Researcher: The target is the T6SS immunity protein Tdi1 C-terminal domain-containing protein: MQEPELDFQHVLEQWSPLISGPVKPIGMSAFGDIYFLRPDGTVHVLDVLEGAVRHVAESETAFGAYMNSQEWLDANLMPEVVWQLHRRGLVRSPGQVFGFAPHPAFVGKIAPETAMVLDAVVWHSICSQLVGPNANSQA

The starting nanobody, numbered sequentially like the target, is: QVQLVESGGGLVQAGDSLRLSCAASGRTFDVAAMGWFRQAPGKERERVASIKLDNGRTDYADSVKGRFTISRDNAKRTLYLQMNTLKPEDTAVYYCAARVRGQWSYWGQGTQVTVSS

The two are predicted to dock like this:
Amino acid sequence: MQEPELDFQHVLEQWSPLISGPVKPIGMSAFGDIYFLRPDGTVHVLDVLEGAVRHVAESETAFGAYMNSQEWLDANLMPEVVWQLHRRGLVRSPGQVFGFAPHPAFVGKIAPETAMVLDAVVWHSICSQLVGPNANSQA
Amino acid sequence: QVQLVESGGGLVQAGDSLRLSCAASGRTFDVAAMGWFRQAPGKERERVASIKLDNGRTDYADSVKGRFTISRDNAKRTLYLQMNTLKPEDTAVYYCAARVRGQWSYWGQGTQVTVSS
């Protein structure tokens, strides 16, 4: 089994200086949100649509428990939206994510009819320029 | 999972000031931004001001720049809108809202602001 995409370093650098210090990526959502460990053992997420980092769990063990909770999955991974996109025939290959145009933070809603499949690197480049720490416009 | 309750609306005269408050409760840890919207009779709801919770960046509609100020007290989980130099065209129902993952998903009940000449 191959790791489907291993250039997390390149992706995270696009968000500089939003994430400081060493981090260990541990997963990516269908929409490009990156979950990572900090040295103190806490789990955080880079929310790609908001251009922000949020605390998720006190430890990797606690994060594992959340990943077994349907309530947490429903609240955090937008599985209903994924289901809708699959029904439209949108399929991601390794290294790809679902993105939206126009960007949801500027419209204020997730509109599944505007979704597309694109490389994770490309989506992160777009989002970091639009909503990241160095963005010129406000969402 | 997020509850928003506005207060502070009322009837005032043009030129007066008014401060709106919005108390937030529930699961607020994944809220990325908060904002104030307003809707006048017969008009579409419009964004008045917003603030990103991670860095404090604010944004304002052109019609209120220089007159309105959005702020937040993180400890009290309370959002404020200071409205100065009020005009009759500011008359509207004002709503507090919270944005999660690019979507304004949570809304308060609204508070009426009426500015008479």

Modeller: All structures and binding changes here are computed predictions, not laboratory measurements.

Researcher: What does D54N+V100R do to the nanobody?

Modeller: It is predicted to strengthen binding, giving a new working design. Binder Asn54 keeps the aspartate's packing against target Ala52 and adds a hydrogen bond to the backbone of target Gly51. Where valine only grazed target Glu50, binder Arg100 reaches the backbone of target Ala75, despite the like charge of target Arg54 nearby. Either new hydrogen-bond donor could explain the gain.

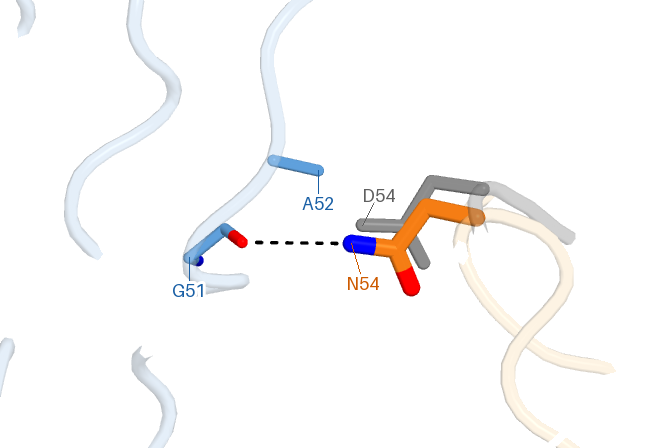
D54N beside target Gly51 and Ala52, with the old side chain gray, the new one orange and target residues blue. Here and below, any dashes link polar atoms that lie close in one sampled model; the text counts only contacts that most of the models share.

Researcher: How about S50T+D59Y+G102F?

Modeller: That is a poorer predicted binder, so it is dropped. Binder positions 50 and 59 make little contact before or after. Binder Phe102 adds packing against target Leu49, Pro104, Ala105 and their neighbours, but binder Lys52 and Arg99 lose their hydrogen bonds to the backbones of target Val131 and Ala105. The ring may crowd the site, though this trial doesn't isolate it.

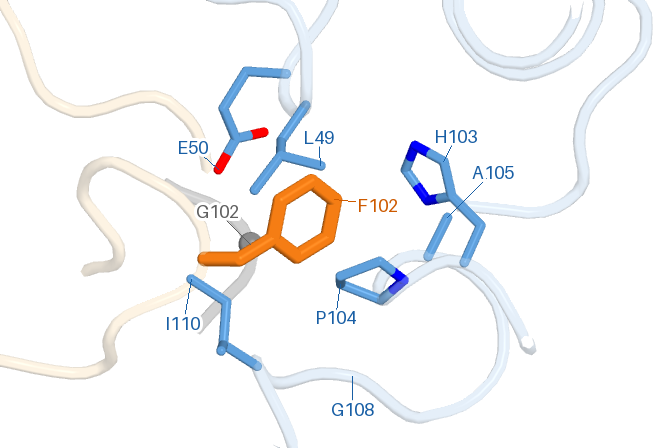
G102F among target Leu49, Glu50, Pro104, Ala105 and Ile110.

Researcher: And G102K alone?

Modeller: It is predicted to weaken binding greatly. The lysine gains a salt bridge to target Glu50 but loses glycine's backbone pairing with target Lys109. Binder Lys52, Arg57 and Arg99 also lose hydrogen bonds. Glycine probably lets CDR3 sit close to the target, a fit that an extra charge pair cannot replace.

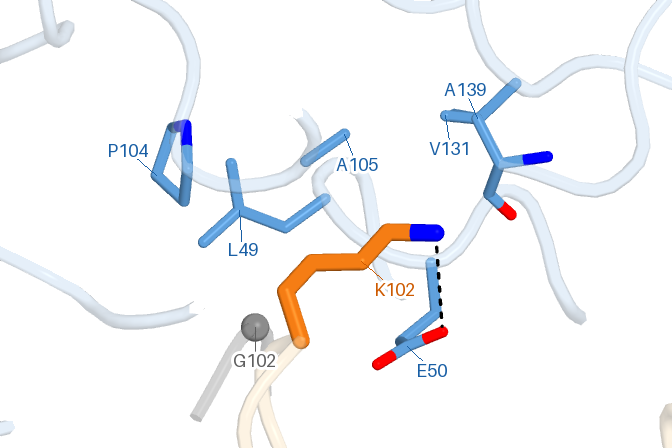
G102K with target Leu49, Glu50, Pro104 and Ala105.

Researcher: What happens with R57S?

Modeller: The variant is a far poorer predicted binder. In CDR2, Arg57 hydrogen-bonds to the target backbone at Pro133 and Ala135 and rests against target Gln138. Serine is presumably too short to do likewise, although the variant has no reliable predicted placement to inspect.

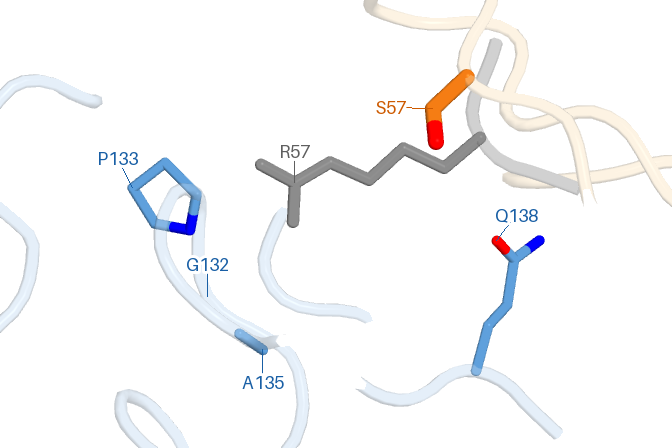
R57S near target Pro133, Ala135 and Gln138.

Researcher: What about F29E+R99V?

Modeller: Together they are predicted to weaken binding sharply, leaving the docking uncertain. Binder Phe29 has no consistent target contact, whereas Arg99 forms a salt bridge with target Glu50 and hydrogen-bonds to the backbones of target Ala105 and Ala139. Valine's side chain can do neither, making it the likelier culprit, but F29E could also disturb CDR1.

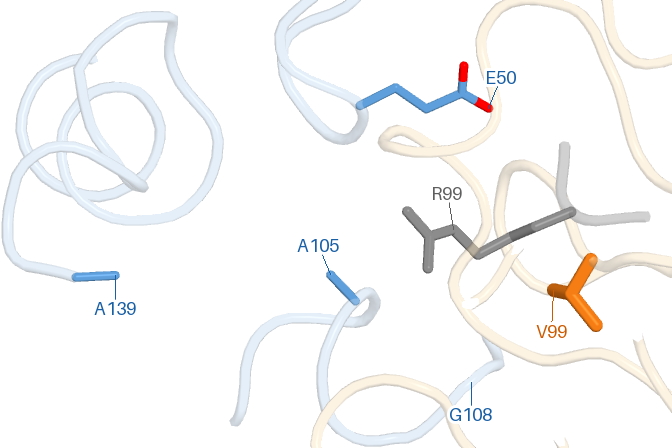
R99V beside target Glu50, Ala105 and Ala139.

Researcher: How does R101Y fare?

Modeller: It gives a much poorer predicted binder, with no dependable pose. Binder Arg101 sits near target Arg54, so removing its positive charge might look helpful. The contacts don't explain this result.

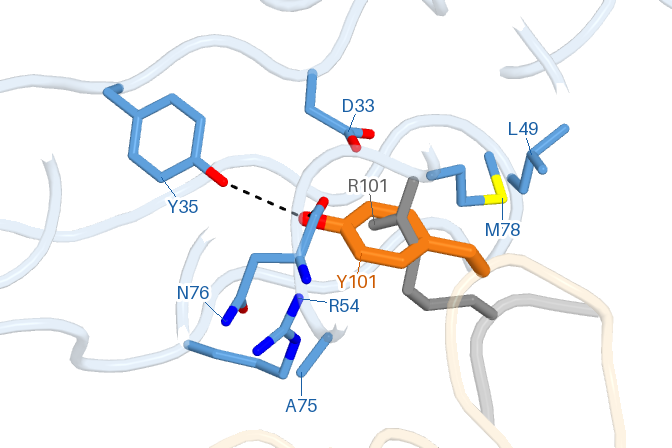
R101Y with target Asp33, Arg54, Asn76 and Met78.

Researcher: And K52R?

Modeller: This is a better predicted binder and becomes the working design. Like the lysine, binder Arg52 hydrogen-bonds to the backbones of target Glu50 and Val131, while binder Arg99 loses its packing on target Ala139. Arginine's broader, longer side chain may span the two backbone sites with better geometry.

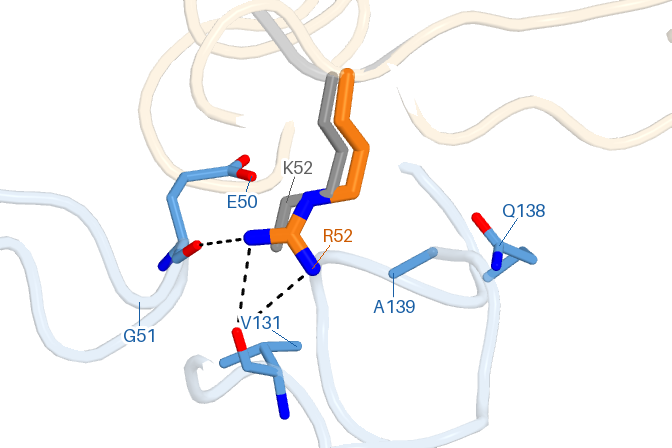
K52R beside target Glu50, Val131 and Ala139.

Researcher: What does D30N do?

Modeller: It is predicted to weaken binding severely, and the complex becomes uncertain. In CDR1, Asp30 lies against target Arg54. Asparagine is similar in size but neutral, which suggests that the negative charge matters here.

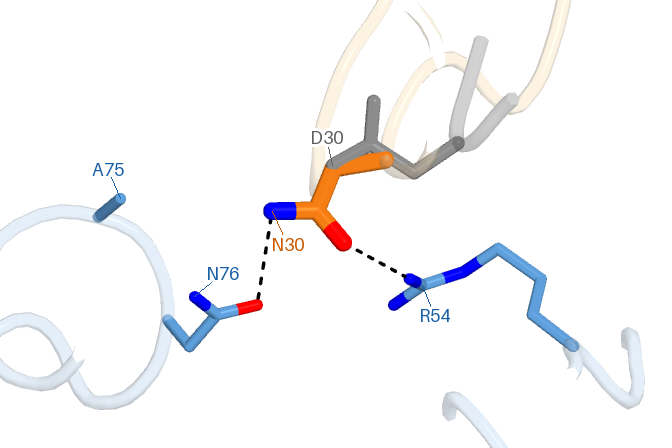
D30N near target Arg54, Ala75 and Asn76.

Researcher: How about R99Y+R100N?

Modeller: The pair makes a far poorer predicted binder that cannot be placed reliably. It removes both the arginine paired with target Glu50 and the one reaching the backbone of target Ala75. Lost charge and reach plausibly hurt, but the two substitutions' effects can't be separated.

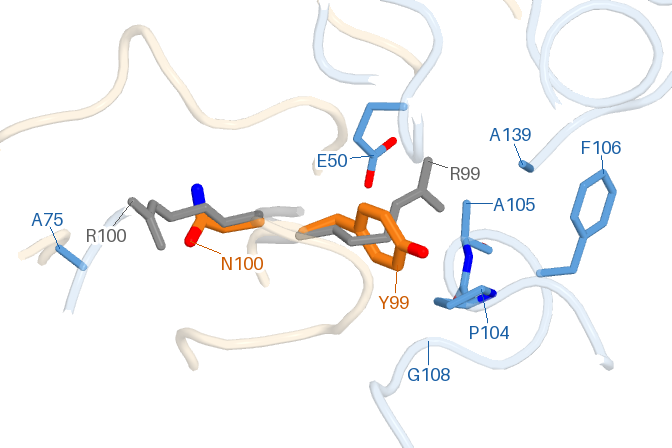
R99Y+R100N laid onto the earlier design's pose, near target Glu50, Ala75 and Ala105.

Researcher: And R99I+G102Y?

Modeller: Binding is predicted to weaken greatly, with no trustworthy arrangement. Isoleucine cannot keep binder Arg99's salt bridge to target Glu50, and tyrosine adds bulk where binder Gly102 bonds through its backbone to target Glu50 and Lys109. Either could be responsible.

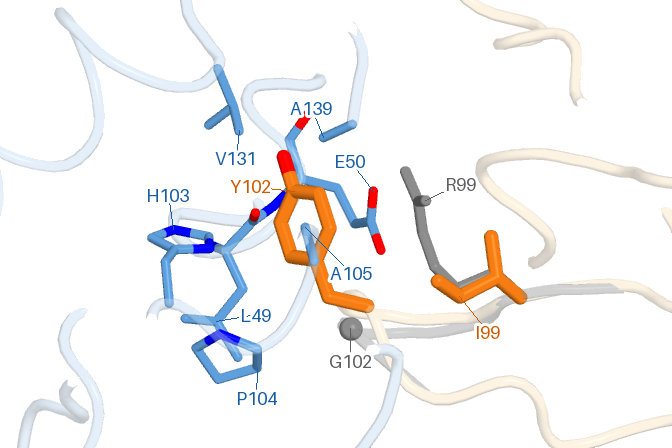
R99I+G102Y laid onto the earlier design's pose, among target Leu49, Glu50, Pro104 and Ala105.

Researcher: What comes of R57Y+G102P?

Modeller: It is a much poorer predicted binder, and its new contacts are uncertain. Binder Arg57, which bonds to the backbone of target Ala135, is gone. Proline also lacks a backbone NH and restricts the loop, so it may spoil the hydrogen bonding of binder Gly102.

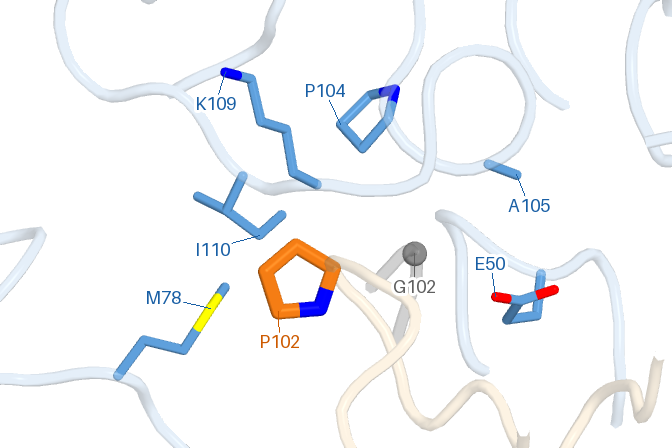
G102P laid onto the earlier design's pose, beside target Glu50, Lys109 and Ile110.

Researcher: What does G102K do now that the binder carries Arg52?

Modeller: Again it is predicted to weaken binding greatly. The salt bridge to target Glu50 appears, but the backbone pairing with target Lys109 goes, as do binder Arg99's contacts with target Ala105 and binder Asn54's bond to target Gly51. The working design keeps its glycine.

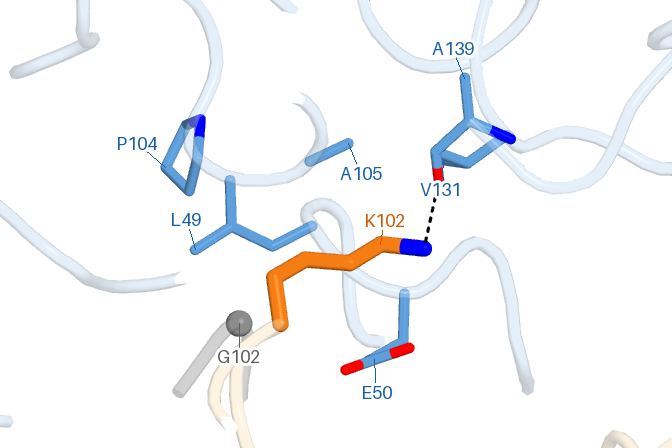
G102K among target Glu50, Pro104, Ala105 and Val131.

Researcher: How does D30E+R57I+R101M fare?

Modeller: It is a better predicted binder, and all three substitutions are carried forward. Binder Met101 keeps the packing on target Asn76, giving up a hydrogen bond there but removing a positive charge near target Arg54. Binder Glu30 stays acidic, though it only brushes that arginine. Binder Ile57 loses the bond to target Ala135 and just grazes target Gln138, and binder Asn54 and Gln103 lose hydrogen bonds too. Reduced repulsion may outweigh these losses, but this trial alone cannot assign credit.

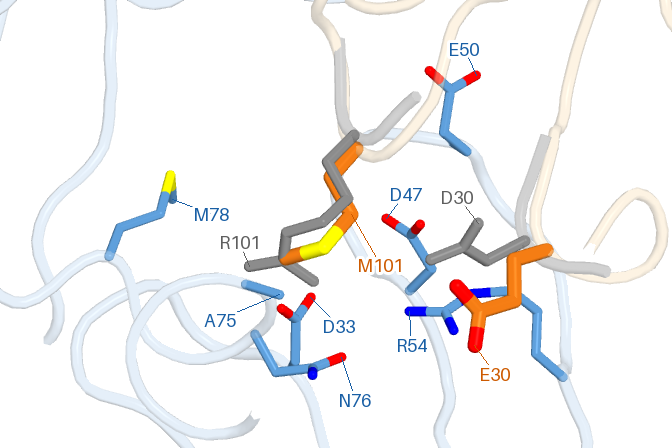
R101M and D30E near target Asp33, Arg54 and Asn76.

Researcher: What about the reversal M101R by itself?

Modeller: It is predicted to weaken binding, so methionine stays. Binder Arg101 gains a salt bridge with target Asp33 and a hydrogen bond to the backbone of target Asn76, but again approaches target Arg54. This isolates a benefit from methionine. Since tyrosine fared badly here, neutrality alone seems insufficient, and a slim, flexible shape may matter too.

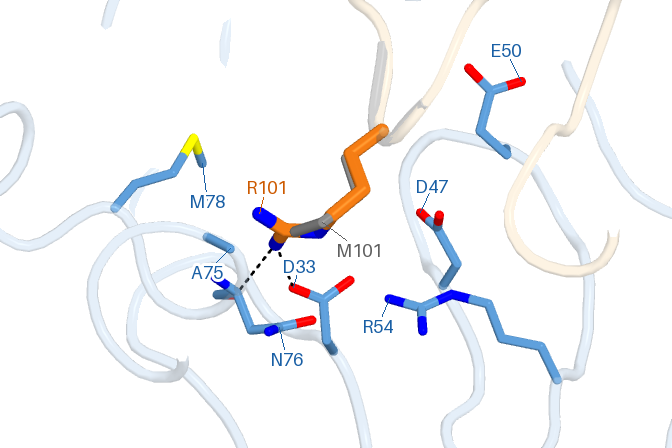
M101R with target Asp33, Arg54 and Asn76.

Researcher: And R52F?

Modeller: The result is a far poorer predicted binder without a settled pose. Binder Arg52 bonds to the backbones of target Glu50 and Val131 and leans on target Ala139. Unlike lysine or arginine, phenylalanine has no side-chain donor, which probably explains the loss.

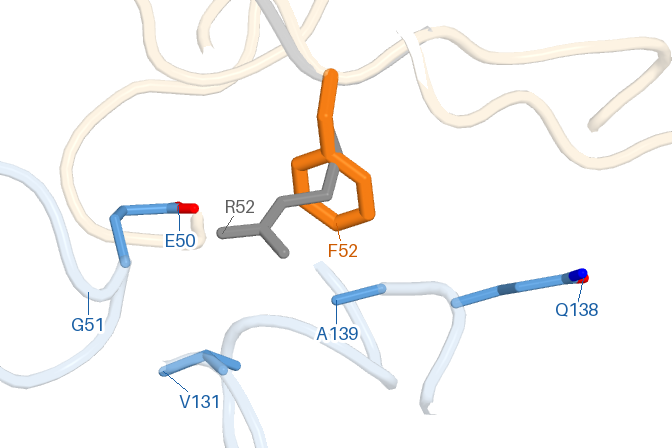
R52F laid onto the earlier design's pose, beside target Glu50, Val131 and Ala139.

Researcher: What does D59V+M101N+Q103L do?

Modeller: It is predicted to weaken binding sharply, leaving no reliable complex. In the working design, Asp59 rests on target Gln138, Met101 on target Asn76, and Gln103 on target Lys109 and Ile110. All three change in shape and polarity at once, so none can be blamed individually.

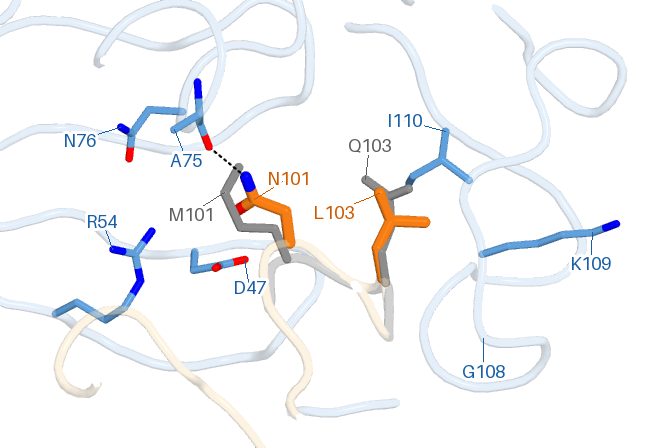
M101N and Q103L near target Asn76, Lys109 and Ile110.

Researcher: Which design is best overall?

Modeller: The one carrying D30E+K52R+D54N+R57I+V100R+R101M, a far better predicted binder than the start, with a confidently modelled interface: QVQLVESGGGLVQAGDSLRLSCAASGRTFEVAAMGWFRQAPGKERERVASIRLNNGITDYADSVKGRFTISRDNAKRTLYLQMNTLKPEDTAVYYCAARRMGQWSYWGQGTQVTVSS

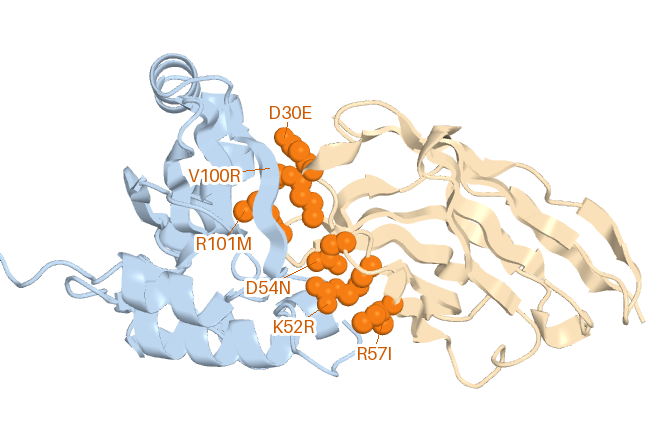
The final complex, with the target pale blue, the binder pale orange and side chains that differ from the start as orange spheres.

Researcher: What does this target want from a binder?

Modeller: The predictions favor hydrogen bonds to its backbone and a positive partner for target Glu50. Binder Arg52 bridges target Glu50 and Val131, while binder Arg99 supplies the salt bridge and holds target Ala105. Further along CDR3, Gly102, Gln103 and Trp104 lie against the target loop from Gly108 to Ile110, with glycine preferred over every replacement tried.

Near target Arg54 and Asn76, they favor an acidic side chain at binder position 30 and flexible, neutral methionine at 101. Binder Arg100 adds hydrogen bonds there, though its contribution is never isolated. Position 57 is less clear, since serine fares badly while isoleucine is accepted alongside other substitutions.

They argue against aromatic rings at binder positions 52 and 101, neutralizing 30, replacing Arg99 or enlarging Gly102. Even a new salt bridge can accompany weaker predicted binding when it displaces backbone bonds or brings like charges together.